The target is a DUF1579 domain-containing protein from Myxococcota, possibly just one domain of it: MARLIDIASAPTTPFEPTNHHTRLVALAGLWEGQTTTWLDPNAPAEESRIEMRVESVLGGRFLRIQYASVIIGKPHAGEMLVAYEKDEQRYSLAWIDSFHTGSALMLSTGTRAPSVDGAISVLGSYAAGDQRWGWRTVIHPHPERLVIEAVNIAPDGTEYPALKTQLARV

The starting binder is a nanobody (VHH): EVKLVESGGGLVQPGGSLRLSCAASGSIAPLSDTGWYRQTPGKQRDLVADISSDGSTYYGDSVKGRFTISRDNTKNTVYLQMNSLKPEDTAVYYCYGHYGSKFYYWGQGTQVTVSS

The predicted pose of the binder on its target:
């Protein structure tokens, strides 16, 4: 019988993790919590419940984050793939989301980060008409409480809170 | 500065129809996602209908089969045809949309009252 391929358990060649990979793997598990969404800088934020599945994949090379929630009364889902790039000594994150990115894939990268202290901060961008906006994602890893934030950055550099997701283990 | 202006609200008897319009002023780009929500005093907003730039539609369960959303990208205008209206459809109807940034814009609302 042919098996379905699951990259969380598929055999790969050995991978020698750094401390950065180890702290990402420590986040694996099931999470639930709340997302605060600022869709309008001049209006109150929206609150929604979120469920999140976090998996170590490809022998611990990446962290896969899958989630489902509701925004503006519509169900939505998304996925983030988080990396620590050994040769560049930096984090990167690929993001897809049925509401926030639509049909786009957003790639965000961090600055050089040789130590495992502090938050994971990565910067991406997106086209908005003929302008380009920034989008910063900040992950605050903690074994019992995971916080993921996003900041929307106007072309002139003005920063607006966009998302804050606060999670506890299921 | 982008503003959304709703029109077409009013008083109607149960079983009646209304057509709402929402025009974007100051916008030079087509709306990406646009739609309508409604609010009854003391309650959270309730999604009525949404239409994406490719024409895909989404309706709230309470209005499926009775309401139809459409858009005219050349006029940056979205329409809501509301048929078979019920007293529970009484609310302020707000249009919303966005223009590529991840921020949304809301109109000031138009009152729909369904009463005998």
């Amino acid at each position: 019988m042919a098996r379905l391929i699951d990259i969380a358990s598929a055999p790969t060649t050995p991978f020698e993790p750094t401390n950065h990979h180890t702290r990402l793997v420590a986040l694996a598990g099931l999470w639930e919590g709340q997302t605060t969404t600022w869709l309008d800088p001049n209006a109150p934020a929206e609150e929604s419940r979120i469920e999140m599945r976090v998996e170590s994949v490809l022998g611990g090379r990446f962290l896969r984050i899958q989630y489902a929630s509701v925004i503006i009364g519509k169900p939505h889902a998304g996925e983030m793939l988080v990396a620590y790039e050994k040769d560049e000594q930096r984090y990167s994150l690929a993001w897809i989301d049925s509401f926030h990115t639509g049909s786009a894939l957003m790639l965000s990268t961090g600055t050089r980060a040789p130590s495992v202290d502090g938050a994971i901060s990565v910067l991406g961008s997106y086209a908005a008409g003929d302008q380009r906006w920034g989008w910063r994602t900040v992950i605050h890893p903690h074994p019992e409480r995971l916080v993921i934030e996003a900041v929307n950055i106007a072309p002139d550099g003005t920063e607006y809170p966009a998302l804050k997701t606060q999670l506890a283990r299921v | 500065e982008v503003k959304l202006v709703e029109s077409g609200g009013g008083l109607v008897q149960p079983g009646g129809s209304l057509r709402l319009s929402c025009a974007a002023s100051g916008s030079i780009a087509p709306l990406s996602d646009t739609g309508w929500y409604r609010q009854t005093p003391g309650k959270q907003r309730d999604l009525v209908a949404d239409i994406s730039s490719d024409g895909s539609t989404y309706y709230g369960d309470s209005v499926k089969g009775r309401f139809t959303i459409s858009r005219d990208n050349t006029k940056n205008t979205v329409y809501l045809q509301m048929n078979s209206l019920k007293p529970e459809d009484t609310a302020v109807y707000y249009c919303y949309g966005h223009y590529g940034s991840k921020f949304y814009y809301w109109g000031q609302g138009t009152q729909v009252t369904v009463s005998s």

The site includes the target's aromatic H100, Y126, W133 and W135, a nonpolar patch at L39, I72 and F99, and the charged D40, E46 and K74. Numbering runs sequentially along each chain, with no antibody scheme. All structures and outcomes here are computed, and none comes from an assay. Each trial swaps binder residues in the template, the best design so far.

## Trial 1

Q: What follows from three CDR3 swaps: H to R at position 98, K to F at 102 and Y to F at 104? H98 has no steady contact, K102 touches target H100, Y126 and W135, and Y104 meets target L39 and F99.

A: Predicted affinity is higher, and this becomes the template. The pose shifts: R98 hydrogen-bonds to target F99's backbone, F104 rests on that same residue, and F102 lies against target W95, H100, T101, M106, Y126 and W135. A ring plausibly suits these aromatic surroundings, though no swap can be credited alone.

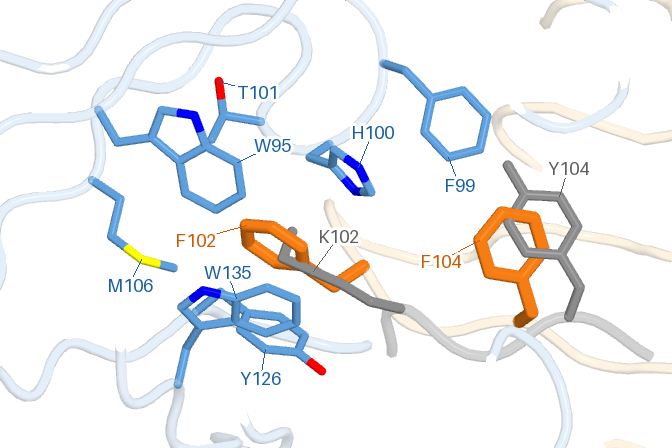
K to F at position 102 and Y to F at 104 (old side chains gray, new orange), with target residues including F99, H100 and W135 in blue. Each close-up shows one of several predicted models, with close polar atoms joined by dashes; the description keeps to bonds found in a majority of the models.

## Trial 2

Q: Binder F103 leans on target A128 and W133. What does F to Q at position 103 do?

A: It is predicted to boost binding and is carried forward. Q103 keeps both partners, while binder Y37 and S101 gain hydrogen bonds to target I72 and H100 respectively, and binder Q44 loses its bond to target E47. A flexible amide may let the loop settle better.

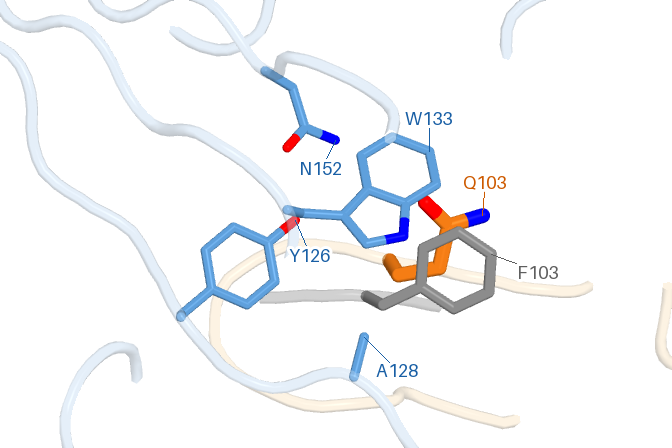
F to Q at position 103, with target A128 and W133.

## Trial 3

Q: What about R to Y at position 98, G to Q at 100 and S to M at 101? R98 and S101 hydrogen-bond to target F99 and H100 respectively, while G100 grazes target H100, Y126 and A127.

A: Predicted affinity is about the same, so the template stays. Y98 keeps its packing but lacks the bond, Q100 bonds to target A127's backbone, and M101 reaches target W95, M106 and W135. Gains and losses may cancel.

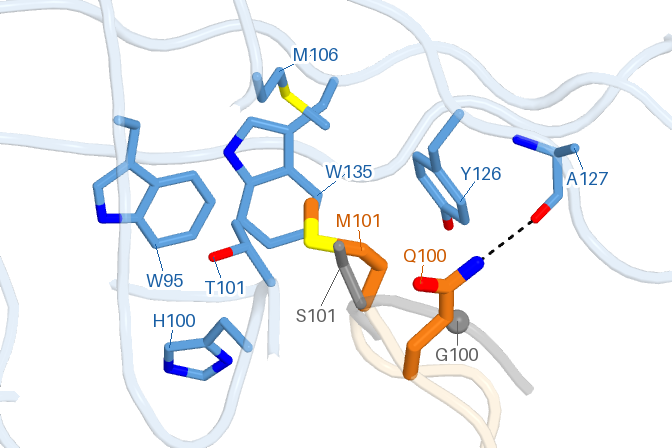
S to M at position 101 and G to Q at 100, with target W95, A127 and W135.

## Trial 4

Q: Binder Q103 sits against target A128 and W133. How does Q to E at position 103 fare?

A: Predicted affinity is far lower, and the swap is dropped. No reliable pose emerges, so contacts cannot explain it. The two side chains are similar in shape, which suggests that negative charge is costly beside these nonpolar residues.

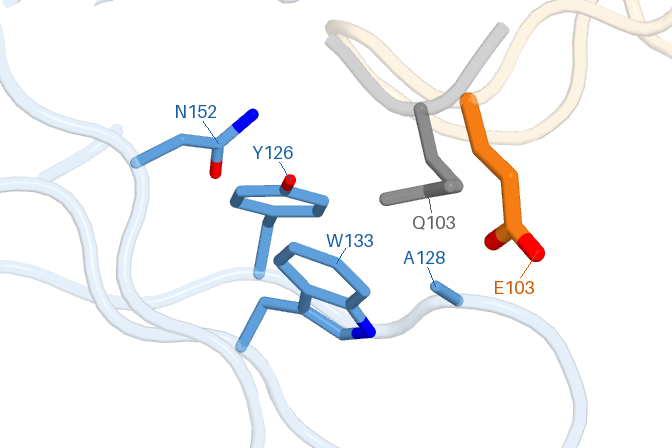
Q to E at position 103, with target A128 and W133.

## Trial 5

Q: In CDR2, Y58 covers target K74 and P75. What comes of Y to D at position 58?

A: The swap is predicted to diminish binding and is set aside. D58 only brushes target K74, and binder L47 and D50 lose packing nearby. An opposite charge apparently cannot replace a ring lying along lysine's hydrocarbon stem and the adjacent proline.

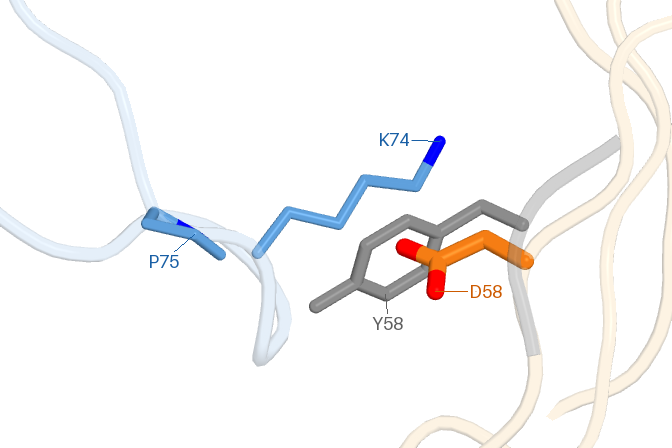
Y to D at position 58, with target K74 and P75.

## Trial 6

Q: Binder F104 contacts target L39, I72 and F99. What happens with F to L at position 104?

A: Predicted affinity is much lower, and F104 stays. The modelled pose is too uncertain to show contacts. Leucine is also hydrophobic, but it may lack the breadth to span this patch.

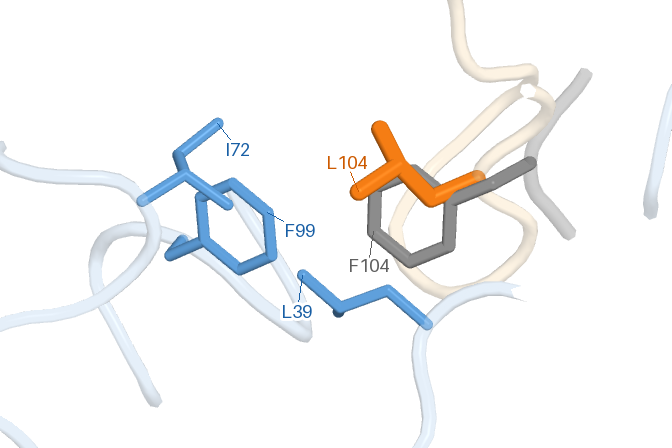
F to L at position 104, with target L39, I72 and F99.

## Trial 7

Q: Binder R98 lies on target F99 and bonds to its backbone. What does R to I at position 98 bring?

A: It brings lower predicted affinity and is not kept. I98 still touches target F99, but its side chain cannot donate a hydrogen bond, and binder F102 moves off target T37 and W38 toward W95, M106 and Y126. Arginine's bond may help position the loop.

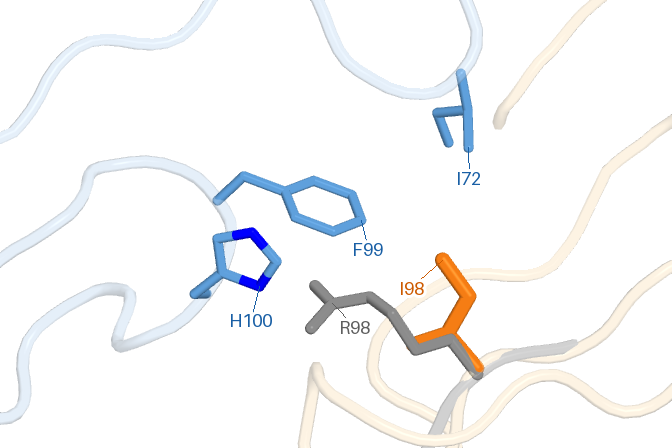
R to I at position 98, with target I72, F99 and H100.

## Trial 8

Q: How do S to W at position 101, F to L at 102 and F to L at 104 combine? S101 meets target H100 and Y126, F102 now nestles among target residues including W38, W135, N152 and L163, and F104 covers the nonpolar patch.

A: Together they are predicted to diminish binding, so the template stands. W101 reaches target W95 and M106, but L102 loses target partners including W38 and N152, and L104 retains only target L39. Losing the phenyl rings probably outweighs what tryptophan adds, although the drop is smaller than with L104 alone.

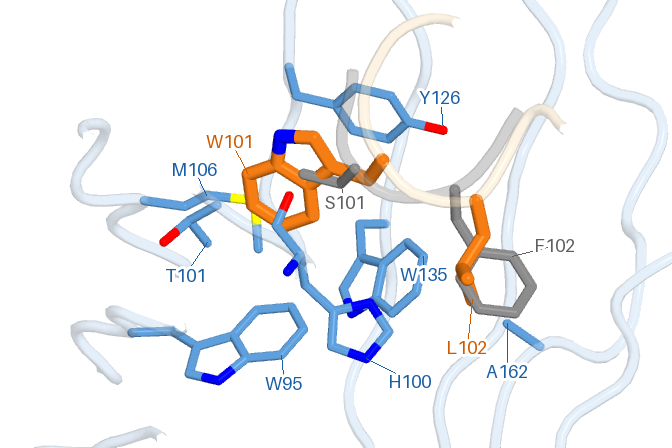
F to L at position 102 and S to W at 101, with target W95, W135 and A162.

## Trial 9

Q: In CDR1, P30 grazes target G129. What is the effect of P to S at position 30?

A: Predicted affinity is higher, and S30 joins the template. It has no steady target contact, while binder Y37 gains a hydrogen bond to target E46 and binder F102 leaves target L39. Removing proline may relax CDR1, but the contacts give no direct explanation.

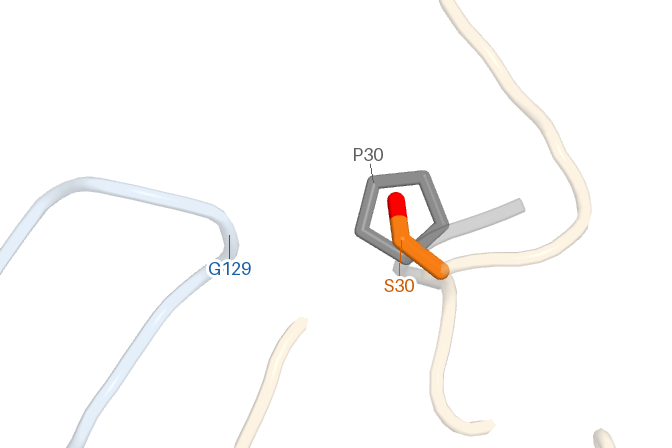
P to S at position 30, with target G129.

## Trial 10

Q: What about Y to F at position 99, S to V at 101 and Q to F at 103? Y99 touches target A128 and G129, S101 target H100 and Y126, and Q103 target A128 and W133.

A: Predicted binding is essentially unchanged, and none is kept. The binder's F99 and F103 preserve the old packing, while V101 adds target W95 and W135. That gain might offset giving up Q103.

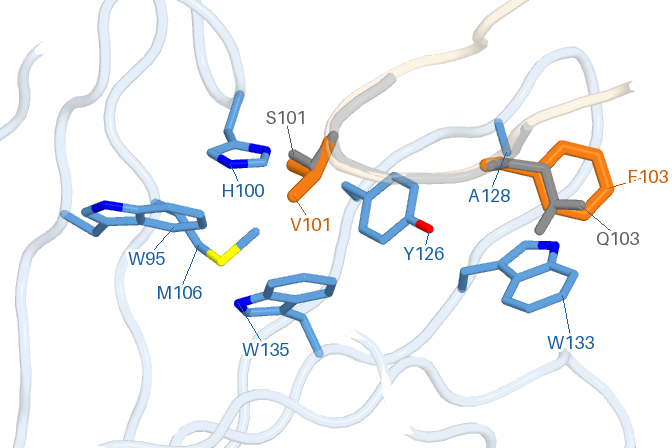
S to V at position 101 and Q to F at 103, with target W95, W133 and W135.

## Trial 11

Q: Binder G100 skims target H100, Y126 and A127. What does G to N at position 100 do?

A: Predicted affinity holds level, and the template keeps glycine. N100 settles against target H100, but binder S101 loses a bond there, and binder Q103 replaces F102 in bonding to target N152. This looks like an even trade.

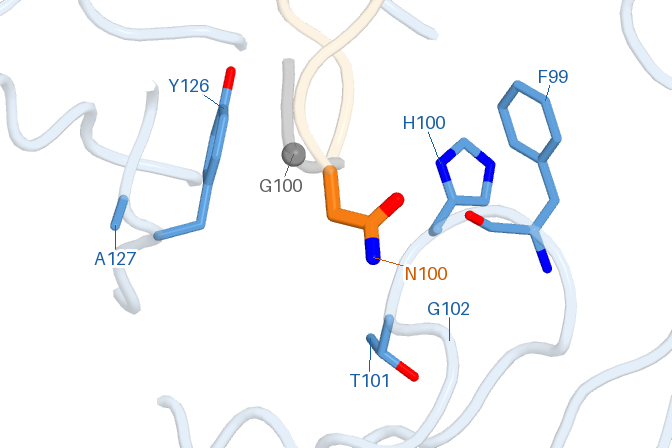
G to N at position 100, with target H100, Y126 and A127.

## Trial 12

Q: Binder Y58 still covers target K74 and P75. How does Y to D at position 58 fare now that the template carries S30?

A: It is predicted to diminish binding sharply and is discarded. D58 hardly reaches target K74, binder D33 loses its salt bridge to that lysine, and binder Y37 loses its bond to target E46. Another acid near binder D33 and D50 may compound the loss of the ring.

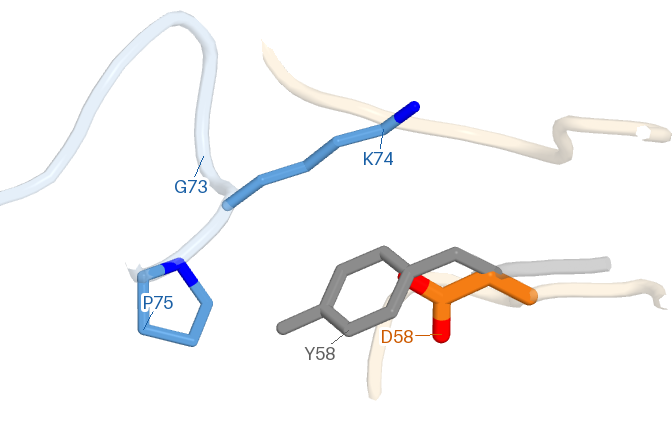
Y to D at position 58, with target G73, K74 and P75.

## Trial 13

Q: Binder Y99 rests on target A128 and G129. What follows from Y to V at position 99?

A: Little changes in predicted affinity, so Y99 remains. V99 keeps target A128 and gives up G129, suggesting that modest nonpolar contact is enough here.

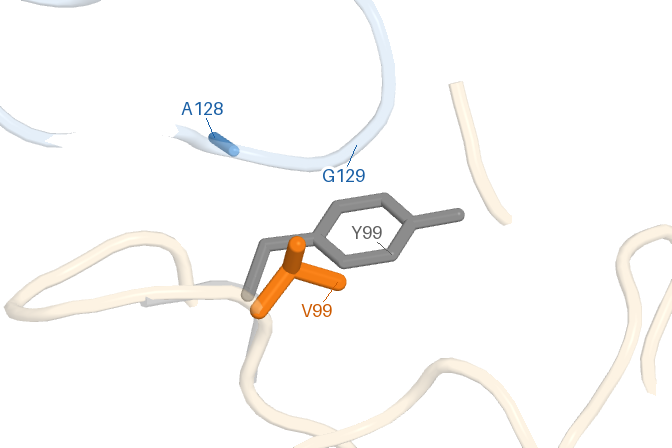
Y to V at position 99, with target A128 and G129.

## Trial 14

Q: What if Y to D at position 58 comes with G to N at 100 and S to M at 101? Y58 covers target K74 and P75, G100 grazes target H100, and S101 bonds to that histidine's backbone.

A: Predicted affinity is lower, and the set is dropped. D58 and N100 make only glancing contact, while M101 spreads over target W95, H100, M106, Y126 and W135. Given the single swaps, D58 is the likeliest cause.

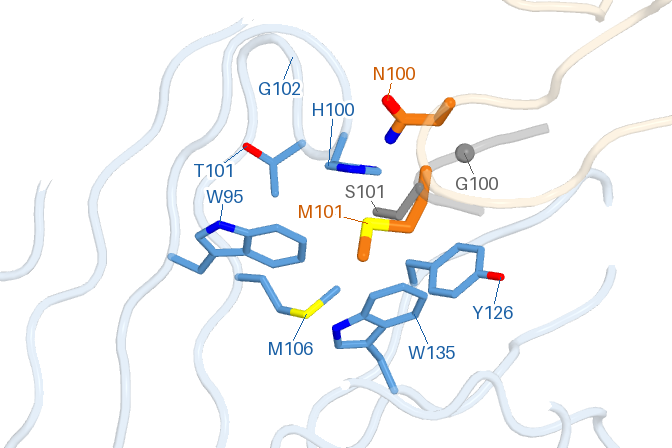
S to M at position 101 and G to N at 100, with target W95, H100 and W135.

## Trial 15

Q: With binder Y58 lying against target K74 and P75, what does Y to F at position 58 do?

A: Predicted binding is comparable, and the template is retained. F58 keeps both partners, though binder W106 loses packing against target L39. The ring seems to matter more than its hydroxyl.

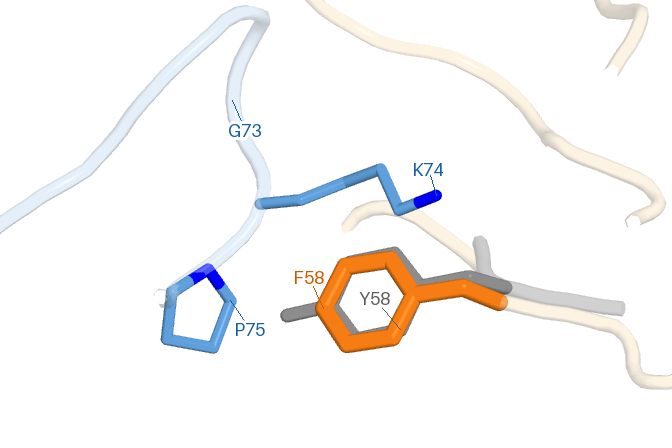
Y to F at position 58, with target G73, K74 and P75.

## Trial 16

Q: How do T to V at position 34, Y to G at 99 and G to N at 100 fare? T34, in CDR1, has no steady contact, Y99 touches target A128 and G129, and G100 only skims the target.

A: The set is predicted to diminish binding greatly and is rejected. Neither V34 nor G99 holds a contact, N100 bonds to target A127's backbone, and binder Y58 loses target P75. Since N100 alone is tolerated, glycine at 99 may loosen the loop, but an effect of V34 cannot be excluded.

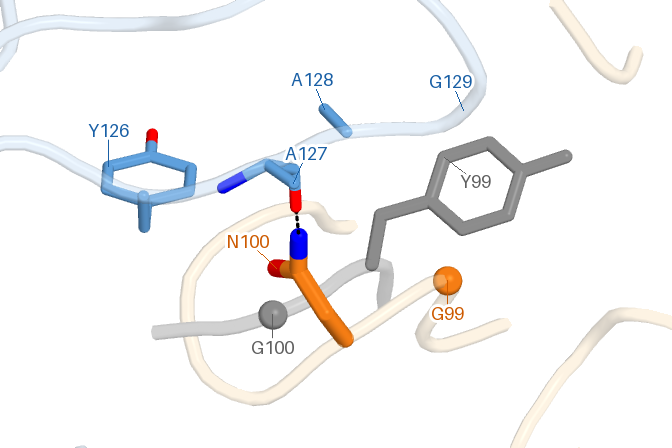
G to N at position 100 and Y to G at 99, with target A127, A128 and G129.

## Trial 17

Q: Binder R98 touches target F99 and bonds to its backbone. What does R to Y at position 98 do alone?

A: Predicted affinity is far lower, so R98 stays. Y98 packs without the bond, binder S101 loses target Y126, and binder F102 shifts toward target W95 and M106. As with isoleucine, the loop seems to slip. The accompanying swaps in trial 3 may compensate for this, though that template also differs at position 30.

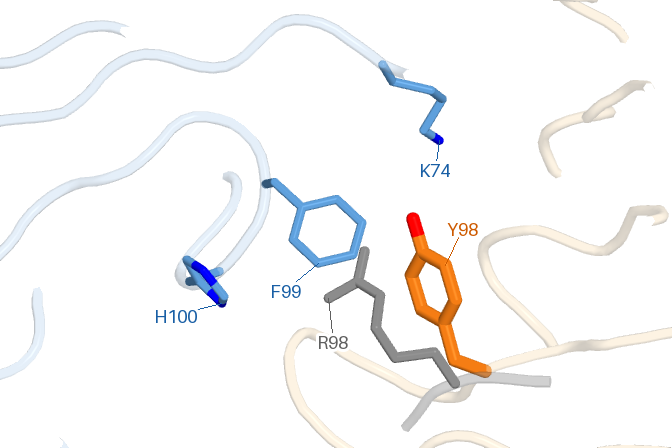
R to Y at position 98, with target K74, F99 and H100.

## The final design

The best design comes from trial 9: EVKLVESGGGLVQPGGSLRLSCAASGSIASLSDTGWYRQTPGKQRDLVADISSDGSTYYGDSVKGRFTISRDNTKNTVYLQMNSLKPEDTAVYYCYGRYGSFQFYWGQGTQVTVSS

It carries S30, R98, F102, Q103 and F104 as its changes. Its predicted affinity is far higher than the starting design's, with moderate confidence in the modelled interface.

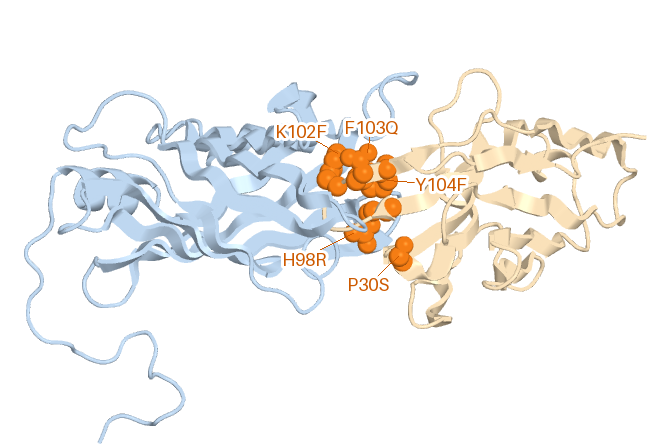
The final complex, with the target pale blue, the binder pale orange and the changed side chains as orange spheres.

## What this target wants

The predictions favor a CDR3 with phenylalanine at 102, beside target W38, H100 and W135, and at 104, across target L39, I72 and F99. They also favor arginine at 98 to bond with the target's backbone, and neutral glutamine at 103. Outside CDR3, they prefer an aromatic ring at 58 against target K74 and P75, with binder D33 and D50 pairing with that lysine. Serine is favored over proline at 30, for unclear reasons.

Binder position 99 tolerates valine and 100 tolerates asparagine, while larger residues at 101, tried only in combination, add contacts without a predicted gain. The predictions argue against acids at 58 or 103, leucine at 104, isoleucine or tyrosine alone at 98 and, less certainly, glycine at 99.